# Edits to a minibinder against a DUF4399 domain-containing protein

Target, a DUF4399 domain-containing protein: MPIRFLAAALLAVVSAAPTLRAQATPAQTPAPEISIREPRDGATVPRTFTVVFGLKNWGVAPASVNFPRTGHFHILINTDAGAPGTLIPADSLHRHFGTGAIETTLTLAPGTYTLRAVLGDHEHKVISRELVSAPIRITVR

Starting minibinder: QRLLTIEELVKKYPPEKIEKKMTKKEFGDFIYYKFKDQRGADDTDIELMEKYRKEIDELVEEIVQ

Structure prediction before any mutation:
């Protein structure tokens, strides 16, 4: 019996070590979700169109802000994200919205494309695969 | 608080100090993001993005020879 804190509770407290160890669970936080809310999958859009992002159970911050459970949107065109912790490329197929915008405008030449939304951390790295959206397929006219 | 040019950013982050974790392309991506982070800017203008990437890539080739 630990004398320091338990002497006054002669029979009230058992050893704290196993109980503390066994009962420490992470805070129950709902899994994050990320999506492209607009355009809808299968949509036909003009060359310049609005993209509206969706995010649940995670926060948006401007790019260089390092804050727990935050990130900023990237759009991936015709490609998938890498593993968590990898730097998201910066080129015509990987565009980022470092203001923390939750909607934006894309301009694409006529054709068919897949789009994914990906959340990058303050170092522009993939946070997790849960923060990579399902792809949508669009036709640009 | 001063905005650094692409050339100043490439010199500030020499590849030798981060060498084994980055390819030339990855270093270019890193510099691009440093440049954009200072401005708090979005990649809405593809022509401008491609212009900056070309400038970065040319400087990276000069330094990493």
């Amino acid at each position: 019996m630990p004398i320091r804190f338990l002497a006054a509770a002669l029979l009230a407290v058992v050893s704290a070590a196993p109980t503390l160890r066994a009962q420490a669970t992470p805070a129950q936080t709902p899994a994050p979700e990320i999506s492209i809310r607009e355009p809808r999958d299968g949509a036909t859009v003009p060359r310049t169109f609005t993209v509206v992002f969706g995010l649940k159970n995670w926060g948006v911050a401007p790019a260089s802000v390092n804050f727990p459970r935050t990130g900023h949107f990237h759009i991936l065109i015709n490609t998938d994200a890498g593993a968590p912790g990898t730097l998201i490329p910066a080129d015509s197929l990987h565009r980022h919205f470092g203001t923390g915008a939750i909607e934006t405008t894309l301009t694409l030449a006529p054709g068919t494309y897949t789009l994914r939304a990906v959340l990058g951390d303050h170092e522009h790295k993939v946070i997790s695969r849960e923060l990579v959206s399902a792809p949508i397929r669009i036709t640009v006219r | 608080q001063r905005l650094l040019t692409i050339e100043e950013l490439v010199k500030k982050y020499p590849p030798e100090k981060i060498e084994k974790k980055m390819t030339k392309k990855e270093f270019g991506d890193f510099i691009y993001y440093k440049f954009k982070d200072q401005r708090g800017a979005d990649d809405t203008d593809i022509e401008l993005m491609e212009k900056y990437r070309k400038e970065i890539d040319e400087l990276v080739e000069e330094i990493v020879q």

All structures and binding changes described here are computed predictions, not measurements.

## Ala41Arg/Asp42Gly/Asp43Asn

With Ala41Arg/Asp42Gly/Asp43Asn, predicted binding falls far below that of the starting design, which remains the baseline, the best design so far. In the original binder loop, Asp42 hydrogen-bonds to target Gly98 and Thr99, Asp43 pairs backbone to backbone with target His96, and Ala41 only grazes the surface. The candidate cannot be placed reliably on the target, so any cause is conjecture, but glycine removes a polar side chain and may loosen the loop.

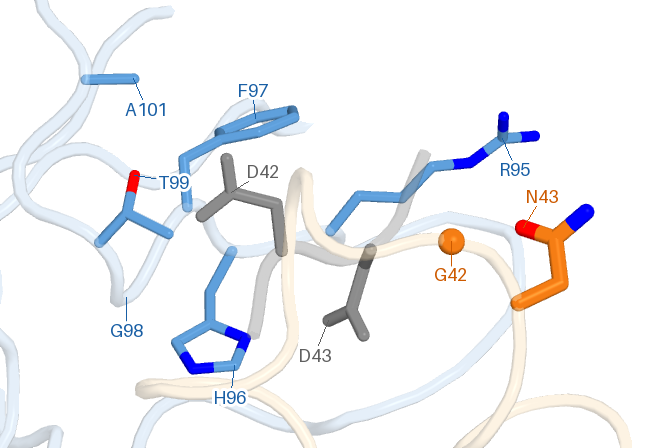
Asp42Gly and Asp43Asn overlaid on the baseline pose, with old side chains gray, new ones orange and target residues, including His96, Phe97 and Thr99, blue. Throughout, dashed lines are the polar contacts of just the one model drawn; the text follows the consensus of the predictions, so the two can differ.

## Asp37Gln/Ala41Ile/Asp42Ala

I read Asp37Gln/Ala41Ile/Asp42Ala as a predicted loss for binding, and it is set aside. In binder helix 2, Gln37 lacks the aspartate's hydrogen bond to target His124. Ala42 still rests against target Phe97 but gives up the bonds to Gly98 and Thr99, while Ile41 finds no lasting partner. The added nonpolar surface apparently cannot replace these polar links.

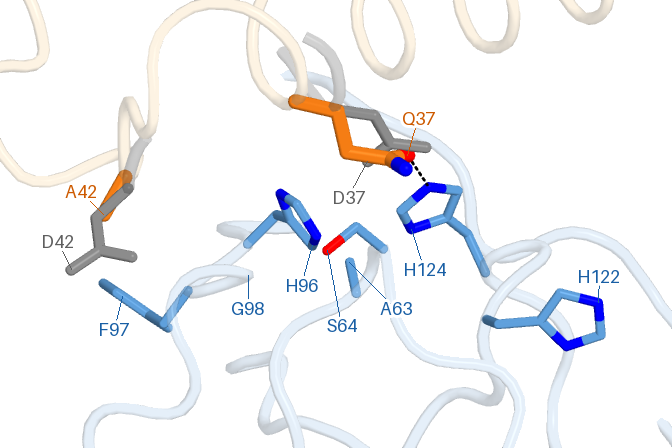
Asp42Ala and Asp37Gln with target Ser64, Phe97, Gly98 and His124.

## Asp29Trp/Phe30Gln/Gly40Gln

The modelled interface of Asp29Trp/Phe30Gln/Gly40Gln is far worse than that of the baseline, which stands. Asp29, in helix 2, ordinarily lies against target Pro89 and hydrogen-bonds to the Ala90 backbone, whereas binder Phe30 and Gly40 are peripheral. Tryptophan may be too bulky here, but no dependable complex emerges to show which edit is responsible.

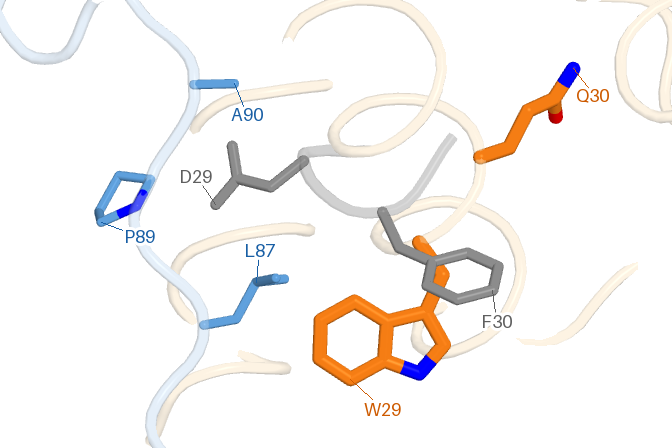
Asp29Trp and Phe30Gln superimposed on the baseline pose beside target Leu87, Pro89 and Ala90.

## Asp29Glu/Tyr32Trp

For Asp29Glu/Tyr32Trp, predicted affinity declines steeply, and neither edit is kept. Both enlarged helix 2 residues retain their packing, Glu29 against target Pro89 and Ala90, and Trp32 against Ala90. However, position 29 loses its hydrogen bond, and the salt bridge from binder Lys25 to target Asp91 disappears. Larger side chains may displace the helix even when their chemistry is conserved.

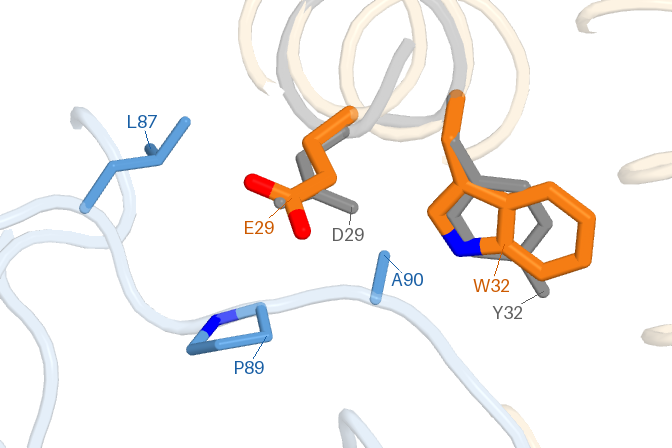
Asp29Glu and Tyr32Trp with target Leu87, Pro89 and Ala90.

## Tyr33Trp/Asp37Lys/Ala41Tyr

Tyr33Trp/Asp37Lys/Ala41Tyr loses heavily in predicted binding and is dropped. Tyr33, in helix 2, nestles among target His74, His96, His124 and the Leu87 to Ala90 loop, hydrogen-bonding to the backbones of Ile88 and Pro89. Trp33 keeps much of this packing but only the Ile88 bond, and Lys37 forfeits the bond to target His124. These losses seem to outweigh a new backbone bond between Tyr41 and target Gly98.

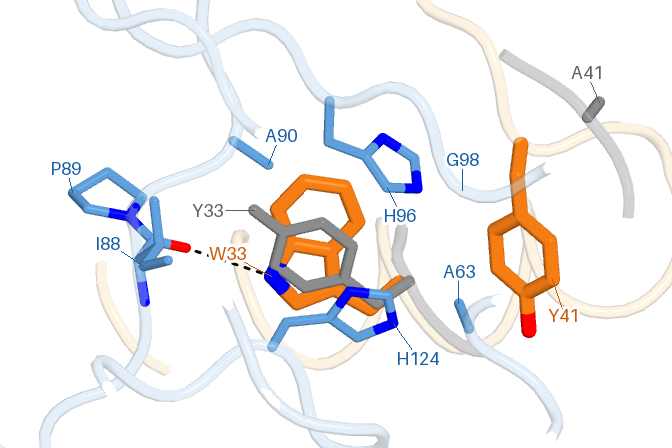
Tyr33Trp and Ala41Tyr with target Ile88, Pro89, His96, Gly98 and His124.

## Glu26Arg/Ala41Ile/Asp42Ser

Under Glu26Arg/Ala41Ile/Asp42Ser, the computed interaction is severely undermined, so the baseline holds. Binder Glu26 only skims target Leu87, and Ala41 is similarly marginal, leaving Asp42 as the one well-connected residue replaced. Serine may not reproduce its bonds to target Gly98 and Thr99, although the candidate's placement is too uncertain to tell.

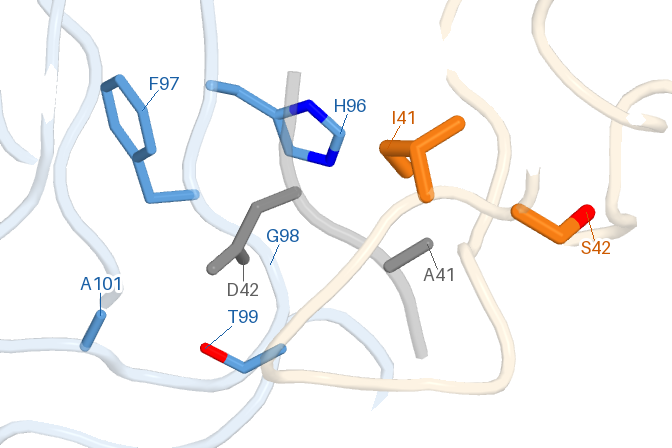
Asp42Ser and Ala41Ile mapped onto the baseline pose near target Phe97, Gly98 and Thr99.

## Pro14Tyr/Lys36Ser

With Pro14Tyr/Lys36Ser, predicted binding goes up, and this candidate becomes the baseline. Lys36, in helix 2, leans on target His96, which the smaller serine scarcely reaches. Neighbouring binder Asp37 now hydrogen-bonds to that histidine while losing its packing against target Ser64 and His124. Shortening residue 36 may free His96 for a polar partner. Position 14, in helix 1, makes no stable target contact, but replacing proline could affect the fold, so neither edit can take sole credit.

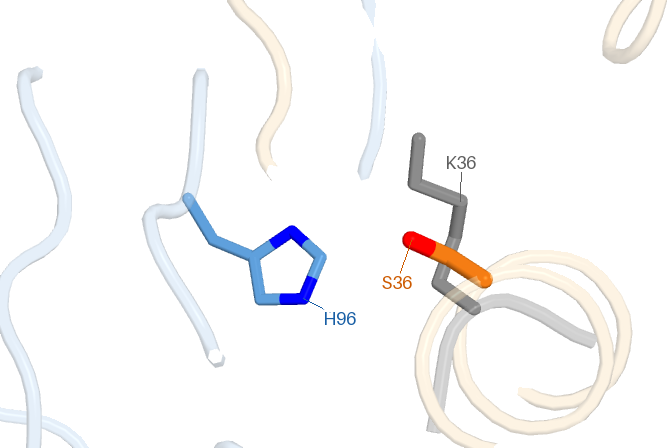
Lys36Ser beside target His96.

## Asp29Leu/Tyr33Leu/Met49Gln

Asp29Leu/Tyr33Leu/Met49Gln amounts to a large predicted loss and is not retained. Both leucines touch the target, but their side chains cannot supply the hydrogen bonds to its Ile88 to Ala90 backbone, and Leu33 packs only against target His96 and His124. In helix 3, Gln49 adds bonds to the backbones of target Asp91 and His94, yet the binder's Lys25 salt bridge is lost. The target loop appears to need polar partners despite its nonpolar side chains.

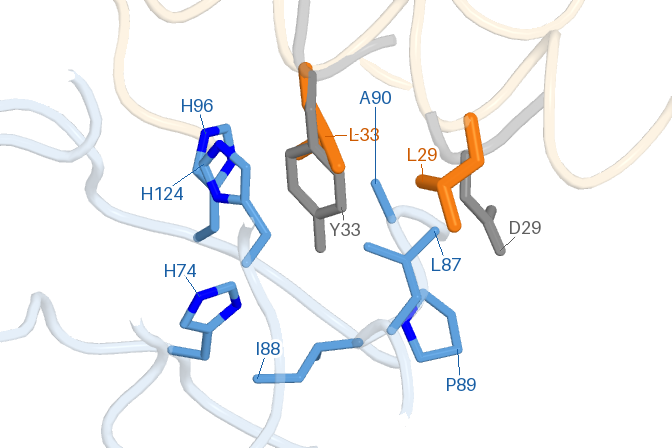
Tyr33Leu and Asp29Leu with target Leu87 to Ala90, His74, His96 and His124.

## Lys25Ile/Asp42Phe/Arg53His

The interface of Lys25Ile/Asp42Phe/Arg53His is expected to be far worse than that of the baseline, which is unchanged. The edits replace residues making three polar links: Lys25 to target Asp91, Asp42 to target Gly98 and Thr99, and Arg53, in helix 3, to the target Ala90 backbone. Disturbing them together could explain the fall, but there is no trustworthy bound arrangement to inspect.

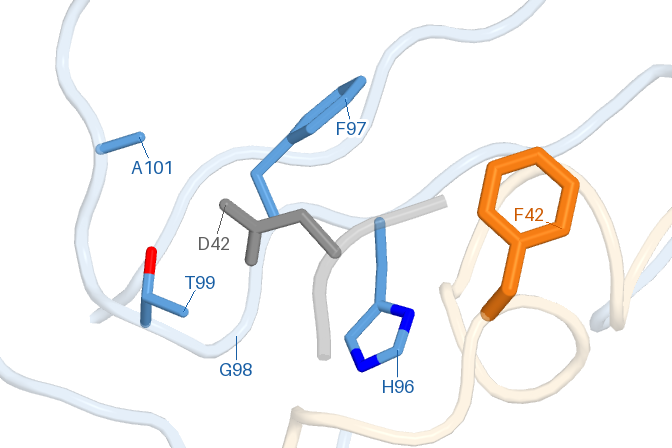
Asp42Phe overlaid on the baseline pose with target Phe97, Gly98 and Thr99.

## Lys17Tyr/Phe30Lys/Ala41Met

For Lys17Tyr/Phe30Lys/Ala41Met, predicted affinity improves, and all three edits join the baseline. Met41 forms a backbone-to-backbone hydrogen bond with target Gly98, which alanine only approached. Binder Tyr33 gains packing against target Pro89, and Ser36 takes over from Asp37 in bonding to target His96. Position 17 still has no stable target contact, and position 30 still just brushes target Leu87.

A better-seated loop is a plausible cause, although the edits are not tested separately. Tyr41 made the same bond in a much poorer candidate, so that bond alone does not ensure a gain.

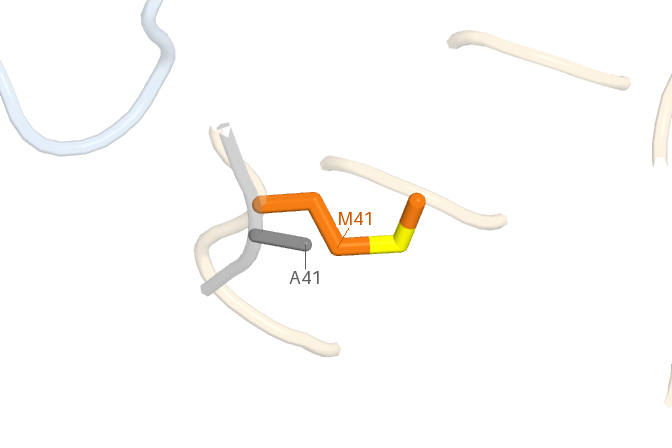
Ala41Met, with no target residue near enough to be drawn.

## Lys25Glu/Ile46Lys

I would call Lys25Glu/Ile46Lys a setback for predicted binding, and it is discarded. Glu25 turns the salt bridge with target Asp91 into a meeting of negative charges. In helix 3, Ile46 packs against target Ser92 and Arg95, whereas Lys46 keeps only the latter contact and brings its own positive charge close to the arginine. Repulsion at either site or both probably contributes.

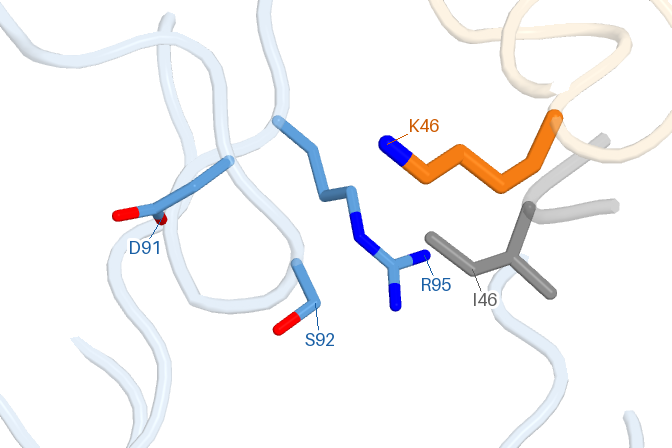
Ile46Lys with target Asp91, Ser92 and Arg95.

## Tyr33Glu/Arg53Val

Tyr33Glu/Arg53Val weakens the modelled interaction and is not carried forward. Glu33 still meets target Ala90, His96 and His124, but loses the remaining ring contacts and the bonds to the Ile88 and Pro89 backbones. Val53 cannot make arginine's hydrogen bond to target Ala90. Like charges also approach elsewhere, binder Glu16 near target Glu123 and binder Lys20 near target Lys125, suggesting that the binder shifts.

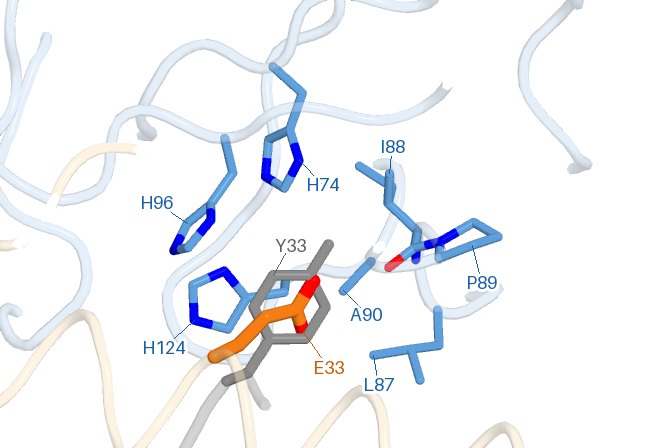
Tyr33Glu among target His74, Ile88, Pro89, His96 and His124.

## Asp37His/Ile46Trp/Glu50Asn

With Asp37His/Ile46Trp/Glu50Asn, computed binding goes down, leaving the baseline in place. Trp46 extends its packing to target Asp91, while position 50 loses a faint contact with target Ser92. His37 stays against target Ser64 without bonding to His124, and the hydrogen bonds of binder Ser36 and Met41 vanish. Extra packing seems a poor exchange for these bonds.

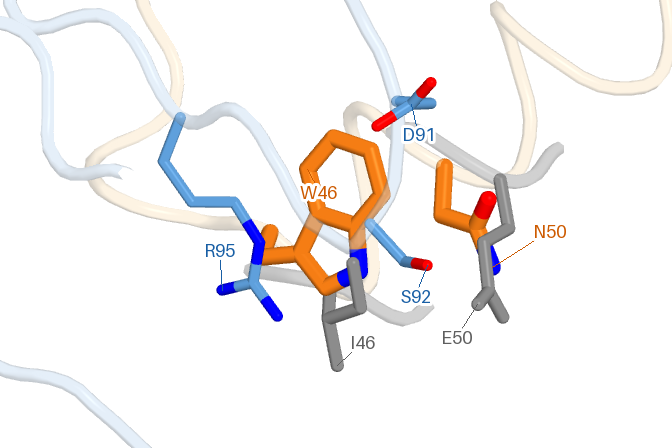
Ile46Trp and Glu50Asn with target Asp91, Ser92 and Arg95.

## Glu26Leu/Asp37Asn

I read Glu26Leu/Asp37Asn as a large predicted loss, and the baseline persists. Both edits remove negative charge from helix 2. Glu26 hardly engages target Leu87, whereas Asp37 bonds to target His124, for which a neutral amide may be a weaker partner. The candidate has no well-defined position on the target, so contacts cannot confirm this.

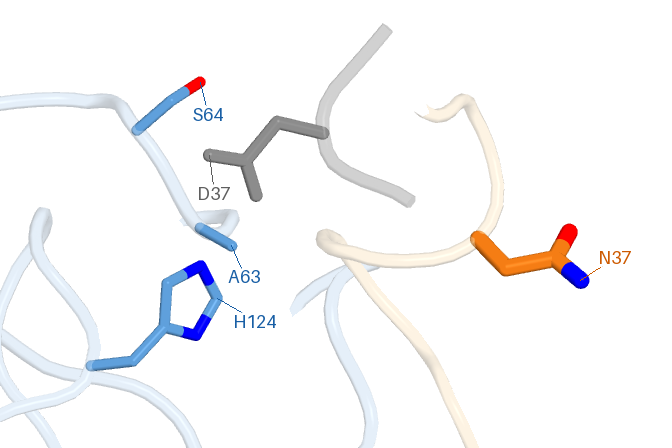
Asp37Asn superimposed on the baseline pose with target Ala63, Ser64 and His124.

## Asp29Asn/Asp43Arg

The predicted interface of Asp29Asn/Asp43Arg is much poorer than the baseline's, and the candidate is rejected. Asn29 preserves the packing against target Pro89 and the bond to Ala90. Arg43, however, loses all of the aspartate's contacts with target Arg95 and His96. This points to position 43, where a long cation would be ill suited beside Arg95, although that edit is not isolated.

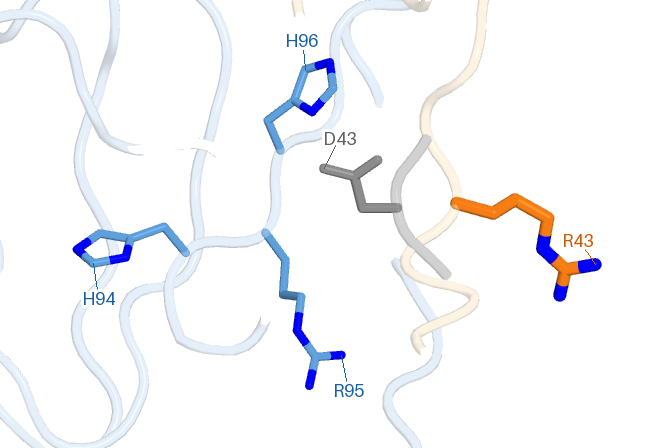
Asp43Arg with target His94, Arg95 and His96.

## Ser36Arg/Asp43Glu/Arg53Ile

For Ser36Arg/Asp43Glu/Arg53Ile, expected affinity declines sharply, and the edits are not adopted. Glu43 keeps most contacts with target Arg95 and His96, including the backbone pairing. Arg36 loses the hydrogen bond to target His96 and Ile53 the one to target Ala90, while the binder's Lys25 salt bridge and Met41 backbone bond also disappear. The damage appears to be spread across the interface.

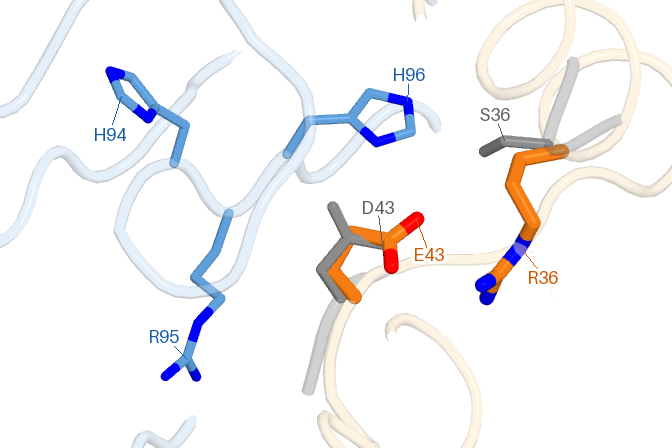
Asp43Glu and Ser36Arg with target His94, Arg95 and His96.

## Pro14Tyr/Lys17Tyr/Phe30Lys/Lys36Ser/Ala41Met

The best design overall combines Pro14Tyr/Lys36Ser with Lys17Tyr/Phe30Lys/Ala41Met. It is predicted to bind better than the starting design, and its interface is modelled with confidence.

Final minibinder: QRLLTIEELVKKYYPEYIEKKMTKKEFGDKIYYKFSDQRGMDDTDIELMEKYRKEIDELVEEIVQ

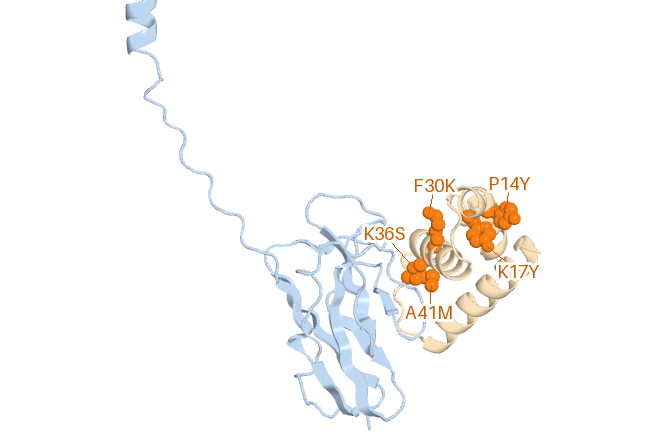
The final complex, with the target pale blue, the binder pale orange and side chains that differ from the start as orange spheres.

Because every candidate combines edits, preferences at single positions remain inferences. The predictions favor tyrosine at binder position 33, where it packs among three target histidines and hydrogen-bonds to the target's Ile88 and Pro89 backbones. They also favor short acidic side chains at four sites: Asp29 for target Ala90, Asp37 for His124, Asp42 for Gly98 and Thr99, and Asp43 for the strand bearing Arg95 and His96. Around these, they support Lys25 opposite target Asp91, Arg53 reaching target Ala90, and nonpolar packing from binder Ile46 and Met49.

The predicted gains leave those residues intact and come with a small polar serine at 36 and a methionine at 41 whose backbone meets target Gly98. The predictions disfavor like charges beside target Asp91 or Arg95, added bulk around binder positions 29 and 32, and trading hydrogen bonds for hydrophobic contact.